The target is ubiquitin-conjugating enzyme E2 W.

Target sequence: MASMQKRLQKELLALQNDPPPGMTLNEKSVQNSITQWIVDMEGAPGTLYEGEKFQLLFKFSSRYPFDSPQVMFTGDNIPVHPHVYSNGHICLSILTEDWSPALSVQSVCLSIISMLSSCKEKRRPPDNSFYVRTCNKNPKKTKWWYHDDTC

Starting minibinder sequence: MKEISLEEFKKLLLEYAEKSGEWKEIMELIRLLEEAAKKYSKEENIKIYNHFLDDIEEFLDKVNN

Predicted structure:
């Protein structure tokens, strides 16, 4: 566990020193817990999200990087996107079935930026109301629905 | 990035466990690495090993001089 936690510290420093475009680690959030991070992000110029500000919440289990990080949008402004639920949950395969311990937090951040930047139309997933209702009632089923092939 | 096999990396990890006393953590890491070797490509596994390698080697260098 010390080696796995040390890897998390190295990824934290890497994010601070070379953040993805438009992203900034909220250093105050890390002072409370190194296993729970807030990353502030701004939508890229020339995209549907230009100038919009969002927050990402990262949670890490003790088995990271063999377990994927839990990542969701949080805060007052959750982006409207076909792969982002209104409760902040993100439908992105590298967060679930395509996760690999060779990936990193920076890999995830870049994938989320790419997902937002490629958006052609701001809309919620077609199953948003059902997902948000069902997810809140059964947290364990929320993980299974992240693995939905429509993502 | 250092090209290292699972068996070579396991030897370093076992030496680390002996010198650090962290047997429980290292045996769990070895178990996870063995599972990863079955699931991921050789290239991916080399990246996985390198994520830990610097820390392991740094500790062993300090202990061994």

Nothing here is measured: structures and binding effects alike are computational predictions.

The first mutant carries H51M in the binder's third helix, where the histidine hydrogen-bonds to target R7 and rests against R7 and A102. Next to the starting design, this mutant is predicted to bind far better. Methionine gives up the hydrogen bond but touches target R7, P65, P101 and A102, suggesting that a flexible, nonpolar chain fits this patch more closely. The mutant becomes the running best.

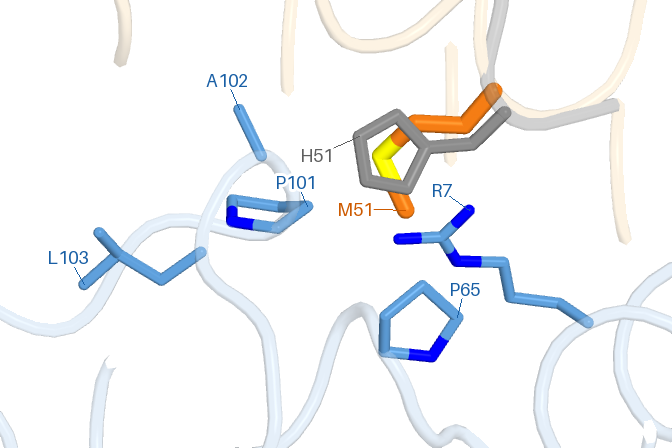
H51M, with the old side chain in gray, the new one in orange, and target R7, P65, P101, A102 and L103 in blue. Here and below, any dashes link polar atoms that lie close in one sampled model; the text counts only contacts that most of the models share.

L29F changes a helix 2 leucine that lies against target M4 and F66. The mutation makes predicted binding much weaker and is dropped. The ring reaches the same residues, but binder F52 shifts from target F66 to R7, and binder M51 loses target P65. The added bulk probably displaces its neighbours.

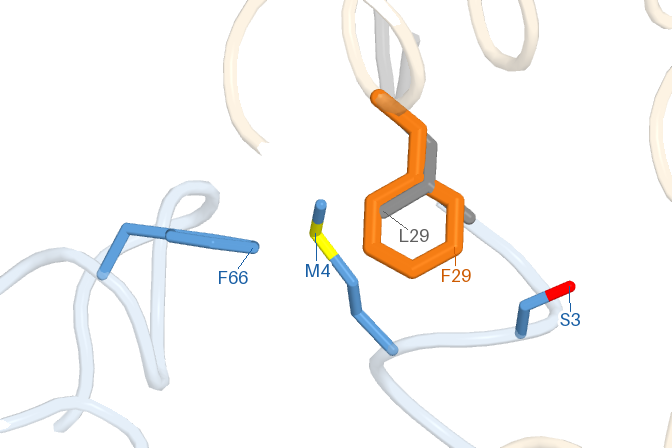
L29F beside target S3, M4 and F66.

F52I replaces a helix 3 ring that contacts target S3, M4, P65 and F66. Under F52I, the computed affinity falls sharply. No reliable binding arrangement emerges, perhaps because a shorter, branched side chain cannot cover the same surface. F52 stays.

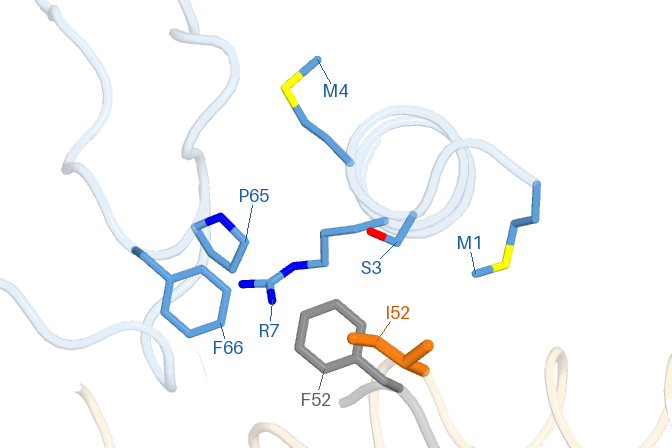
F52I among target M1, S3, M4, R7, P65 and F66.

A36V, Y40T and I56S come together. Binder A36 and I56 only graze target F66 and S3, respectively, while the binder's loop residue Y40 hydrogen-bonds to the backbone of target W99 and leans on S100 and P101. Benchmarked against the running best, the mutant ranks far lower for predicted binding and is set aside. Its placement on the target is uncertain. Losing the tyrosine's reach is a plausible cause, but no mutation can be singled out.

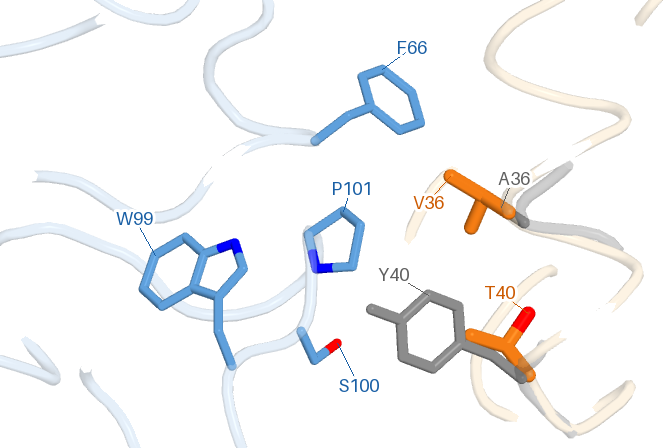
Y40T and A36V laid onto the earlier design's pose, with target F66, W99, S100 and P101.

Next comes L29K, at the leucine touching target M4 and F66, and the result is modelled as a far looser binder than the running best. The complex has no dependable structure. A charged lysine is probably costly to bury against these nonpolar residues, and L29 is retained.

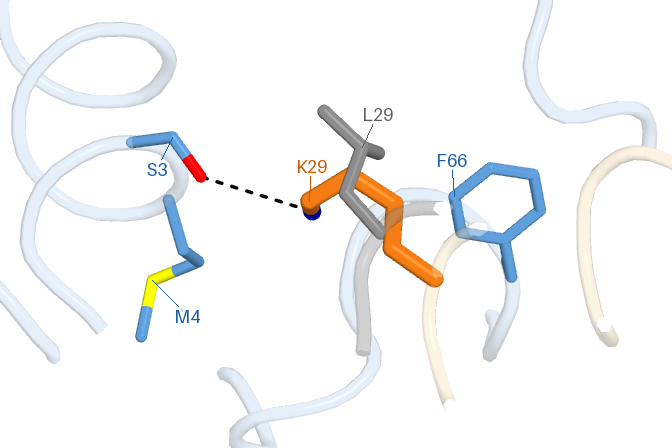
L29K near target S3, M4 and F66.

E44A changes a helix 3 glutamate that hydrogen-bonds to target S100. Next to the running best, the mutant is expected to bind much worse, so E44 stays. Alanine merely brushes target A102, while binder L29 and M51 lose target M4 and P65, respectively. The hydrogen bond may help hold the wider interface in register.

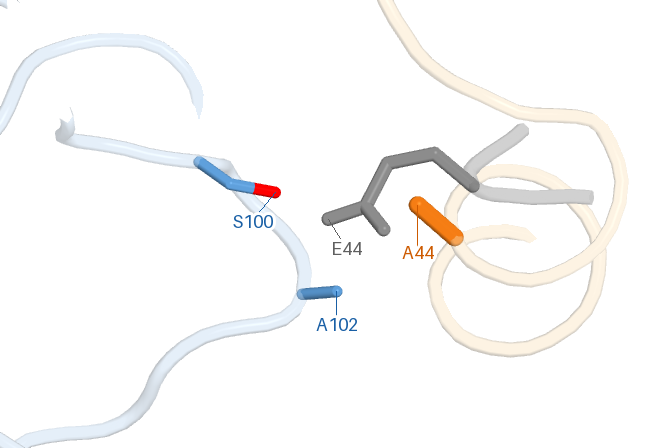
E44A with target S100 and A102.

I48F alters a helix 3 isoleucine seated against target F66 and P101. It makes computed binding far weaker and is not kept. The binder cannot be placed with confidence, possibly because the ring is too large for this space.

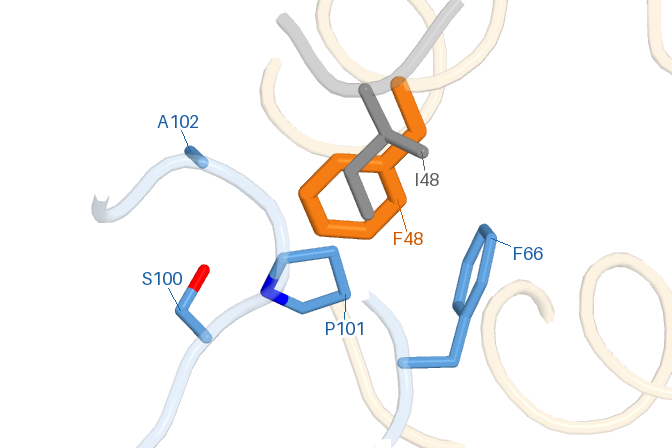
I48F beside target F66, S100, P101 and A102.

Another mutant combines E22Y, E25S and Y40F. Binder E22, in a loop, skims target A2, binder E25 in helix 2 touches target M1, and binder Y40 bonds to the backbone of target W99. Under these mutations, predicted affinity drops steeply, and the running best stands. No trustworthy pose results. Phenylalanine lacks the tyrosine's hydrogen-bonding hydroxyl, but removing the glutamates could matter as much.

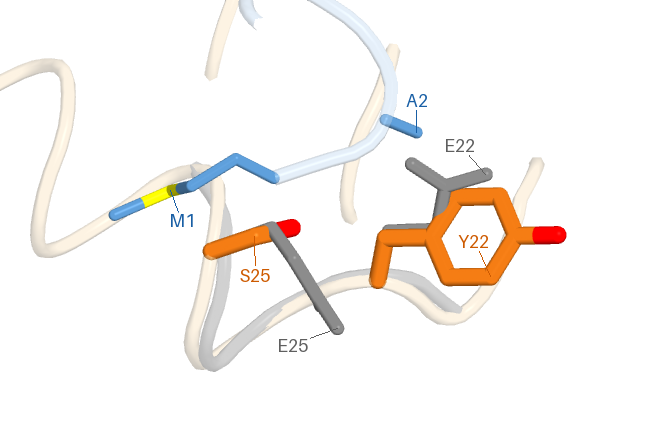
E25S and E22Y laid onto the earlier design's pose, with target M1 and A2.

Y16Q, I48K and D55A are tried together. Binder Y16, in helix 1, has no steady target contact. In helix 3, I48 meets target F66 and P101, and D55 forms salt bridges with target K6 and K10. Compared with the running best, the mutant ranks far lower in modelled binding and is discarded. Its bound position is unresolved. Burying a lysine and removing salt bridges could both hurt, though their effects are not separated.

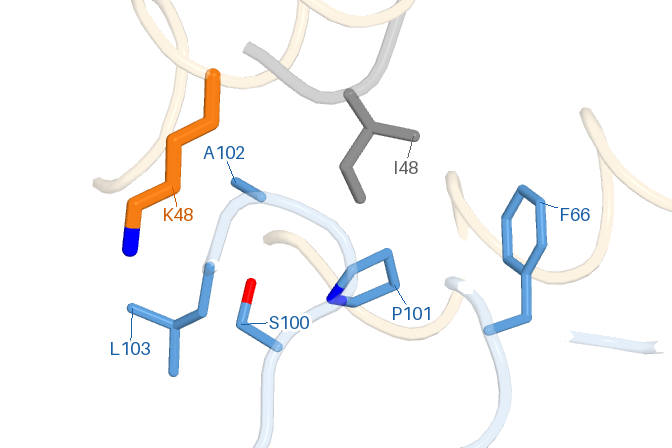
I48K laid onto the earlier design's pose, with target F66, S100, P101, A102 and L103.

M51F is evaluated next, replacing the methionine that touches target R7, P65, P101 and A102. The result is predicted to be a looser binder than the running best. Phenylalanine keeps only target R7, and binder L29 and L32 both lose target M4. A rigid ring apparently cannot follow the surface that methionine covers, and M51 remains.

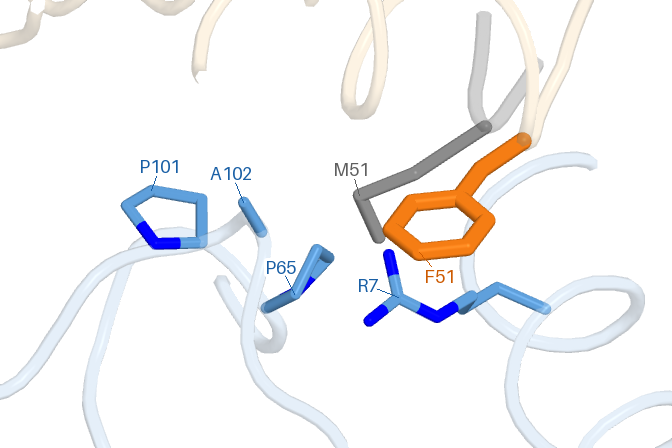
M51F with target R7, P65, P101 and A102.

L33A shortens a helix 2 leucine resting on target F66. Relative to the running best, this mutant is computed to bind far worse, and L33 is kept. Alanine hardly reaches that ring. Binder E22, L32 and A36 gain contacts with target M1, R63 and F66, respectively, but these seem not to replace the leucine's nonpolar packing.

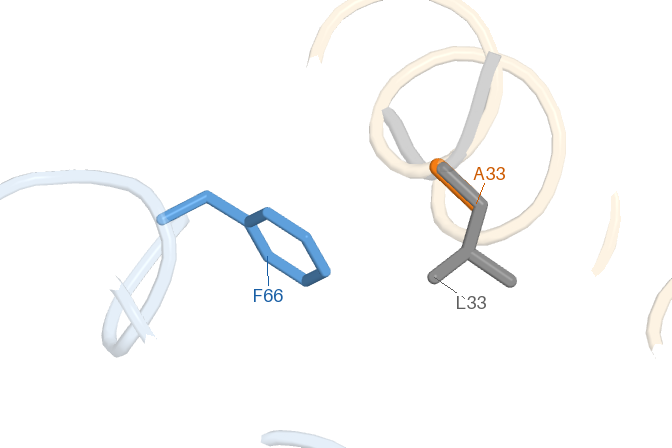
L33A next to target F66.

I48L changes the branching of the side chain that meets target F66 and P101. It makes predicted binding weaker and is not carried forward. Leucine keeps both partners, and binder D55 gains packing against target K10. However, binder Y40 loses its hydrogen bond to target W99, and binder L29 and M51 lose target M4 and P65. Shape at position 48 appears to affect how the whole binder sits.

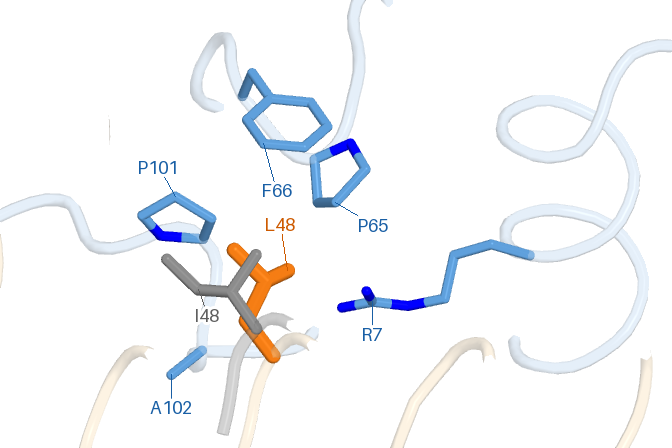
I48L among target R7, P65, F66, P101 and A102.

K24E, L29F and F52Y form the next mutant. Binder K24, in helix 2, makes no lasting target contact, binder L29 touches target M4 and F66, and binder F52 touches target S3, M4, P65 and F66. Under these mutations, the predicted affinity moves upward, and all three join the running best. E24 still has no steady partner, and F29 lies against target S3 and F66. Y52 hydrogen-bonds to the backbone of target S3 and lines S3, K6 and R7.

Nearby contacts shift too: target F66 gains binder A36 and loses binder I48, for example. Since L29F alone is strongly unfavourable, the tyrosine's new position may make room for it, although no mutant isolates F52Y or K24E.

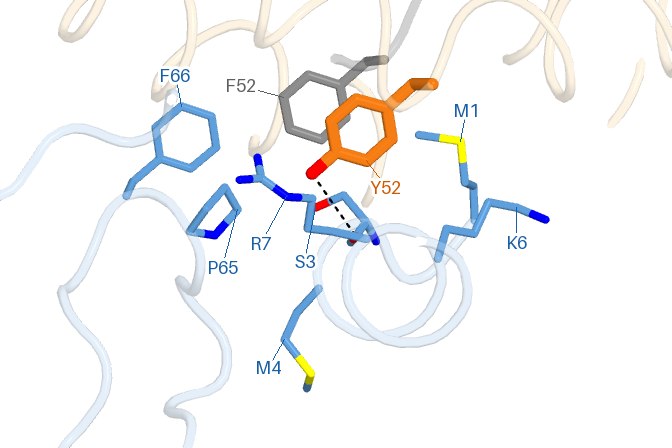
F52Y with target M1, S3, M4, K6, R7, P65 and F66.

L33A, A36M and Y52H change two helix 2 residues touching target F66 and the tyrosine bonded to target S3. Set against the running best, the mutant ranks far lower for expected binding and is dropped. It yields no convincing bound structure. L33A is already unfavourable alone in an earlier background and may contribute here, while the effects of the other two are unknown.

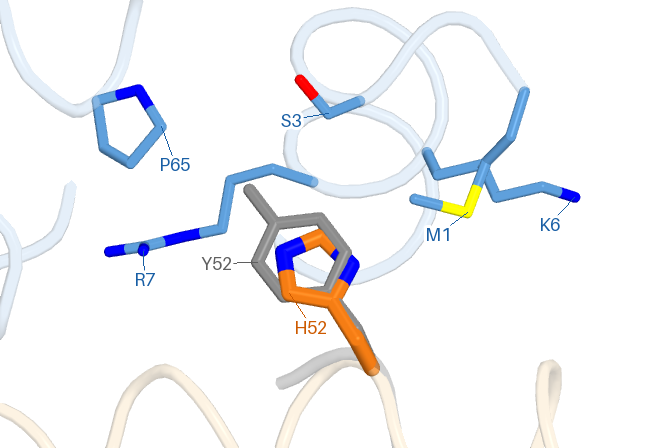
Y52H laid onto the earlier design's pose, with target M1, S3, K6, R7 and P65.

The next mutation is M51Y, at a methionine that now touches only target R7. The result is modelled as a tighter binder than the running best and takes its place. Tyrosine contacts target R7 and E11, and binder Y52 picks up target M1. The hydroxyl may suit these charged neighbours better than phenylalanine's bare ring, though M51F is tested in a different background, where methionine has more contacts to lose.

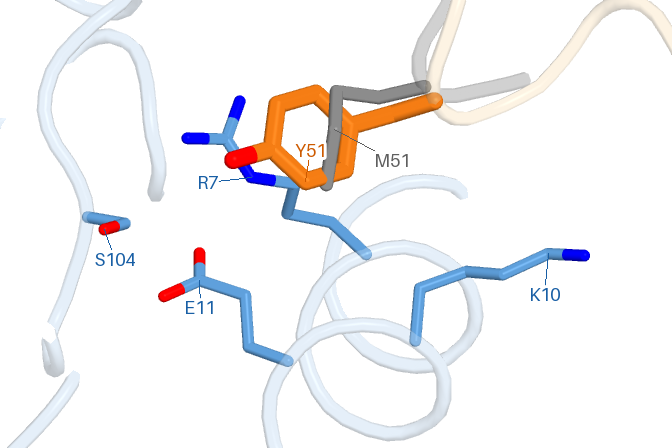
M51Y beside target R7, K10, E11 and S104.

Y51E replaces that tyrosine, which lies against target R7 and E11. The mutation makes predicted binding much weaker, so Y51 stays. Glutamate keeps target R7 and adds a backbone hydrogen bond with target K10, but the contact with target E11 goes, and binder Y52 loses target M1. Losing the ring and bringing a negative charge near target E11 probably outweigh the new bond.

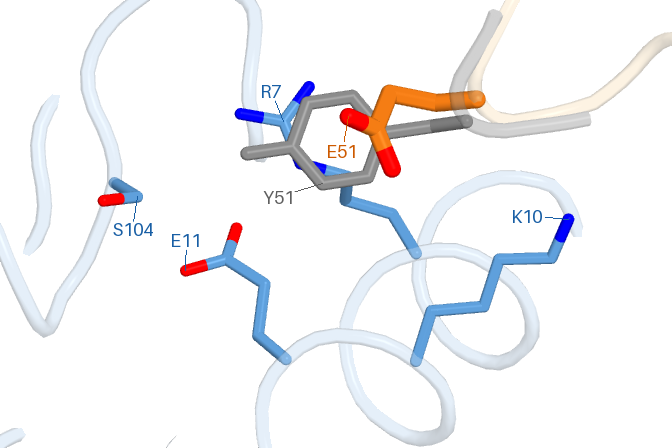
Y51E beside target R7, K10, E11 and S104.

The best design overall carries K24E, L29F, H51Y and F52Y, and is predicted to bind far better than the start, with a confidently modelled interface.

Final sequence: MKEISLEEFKKLLLEYAEKSGEWEEIMEFIRLLEEAAKKYSKEENIKIYNYYLDDIEEFLDKVNN

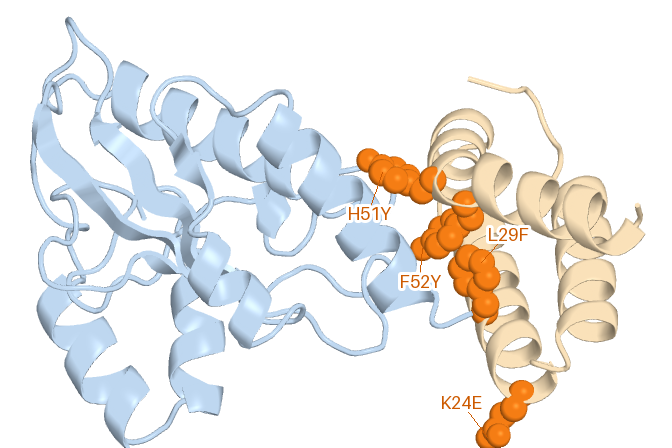
The final complex, with the target in pale blue, the binder in pale orange and the side chains that differ from the start as orange spheres.

Against this target, the predictions favor nonpolar cover for target F66, supplied by binder F29, L32, L33 and A36, with phenylalanine at 29 favored only in the company of Y52 and E24. Along the target's first helix, they favor tyrosine at binder position 52 to reach the backbone of target S3, tyrosine at 51 against target R7 and E11, and an acidic D55 paired with target K6 and K10. At the target's S100–A102 loop, they favor keeping binder Y40, the hydrogen-bonding E44 and the particular shape of I48. In the binder, they disfavor lysine at 29, glutamate at 51, isoleucine at 52, leucine or phenylalanine at 48, and trimming L33 or E44 to alanine.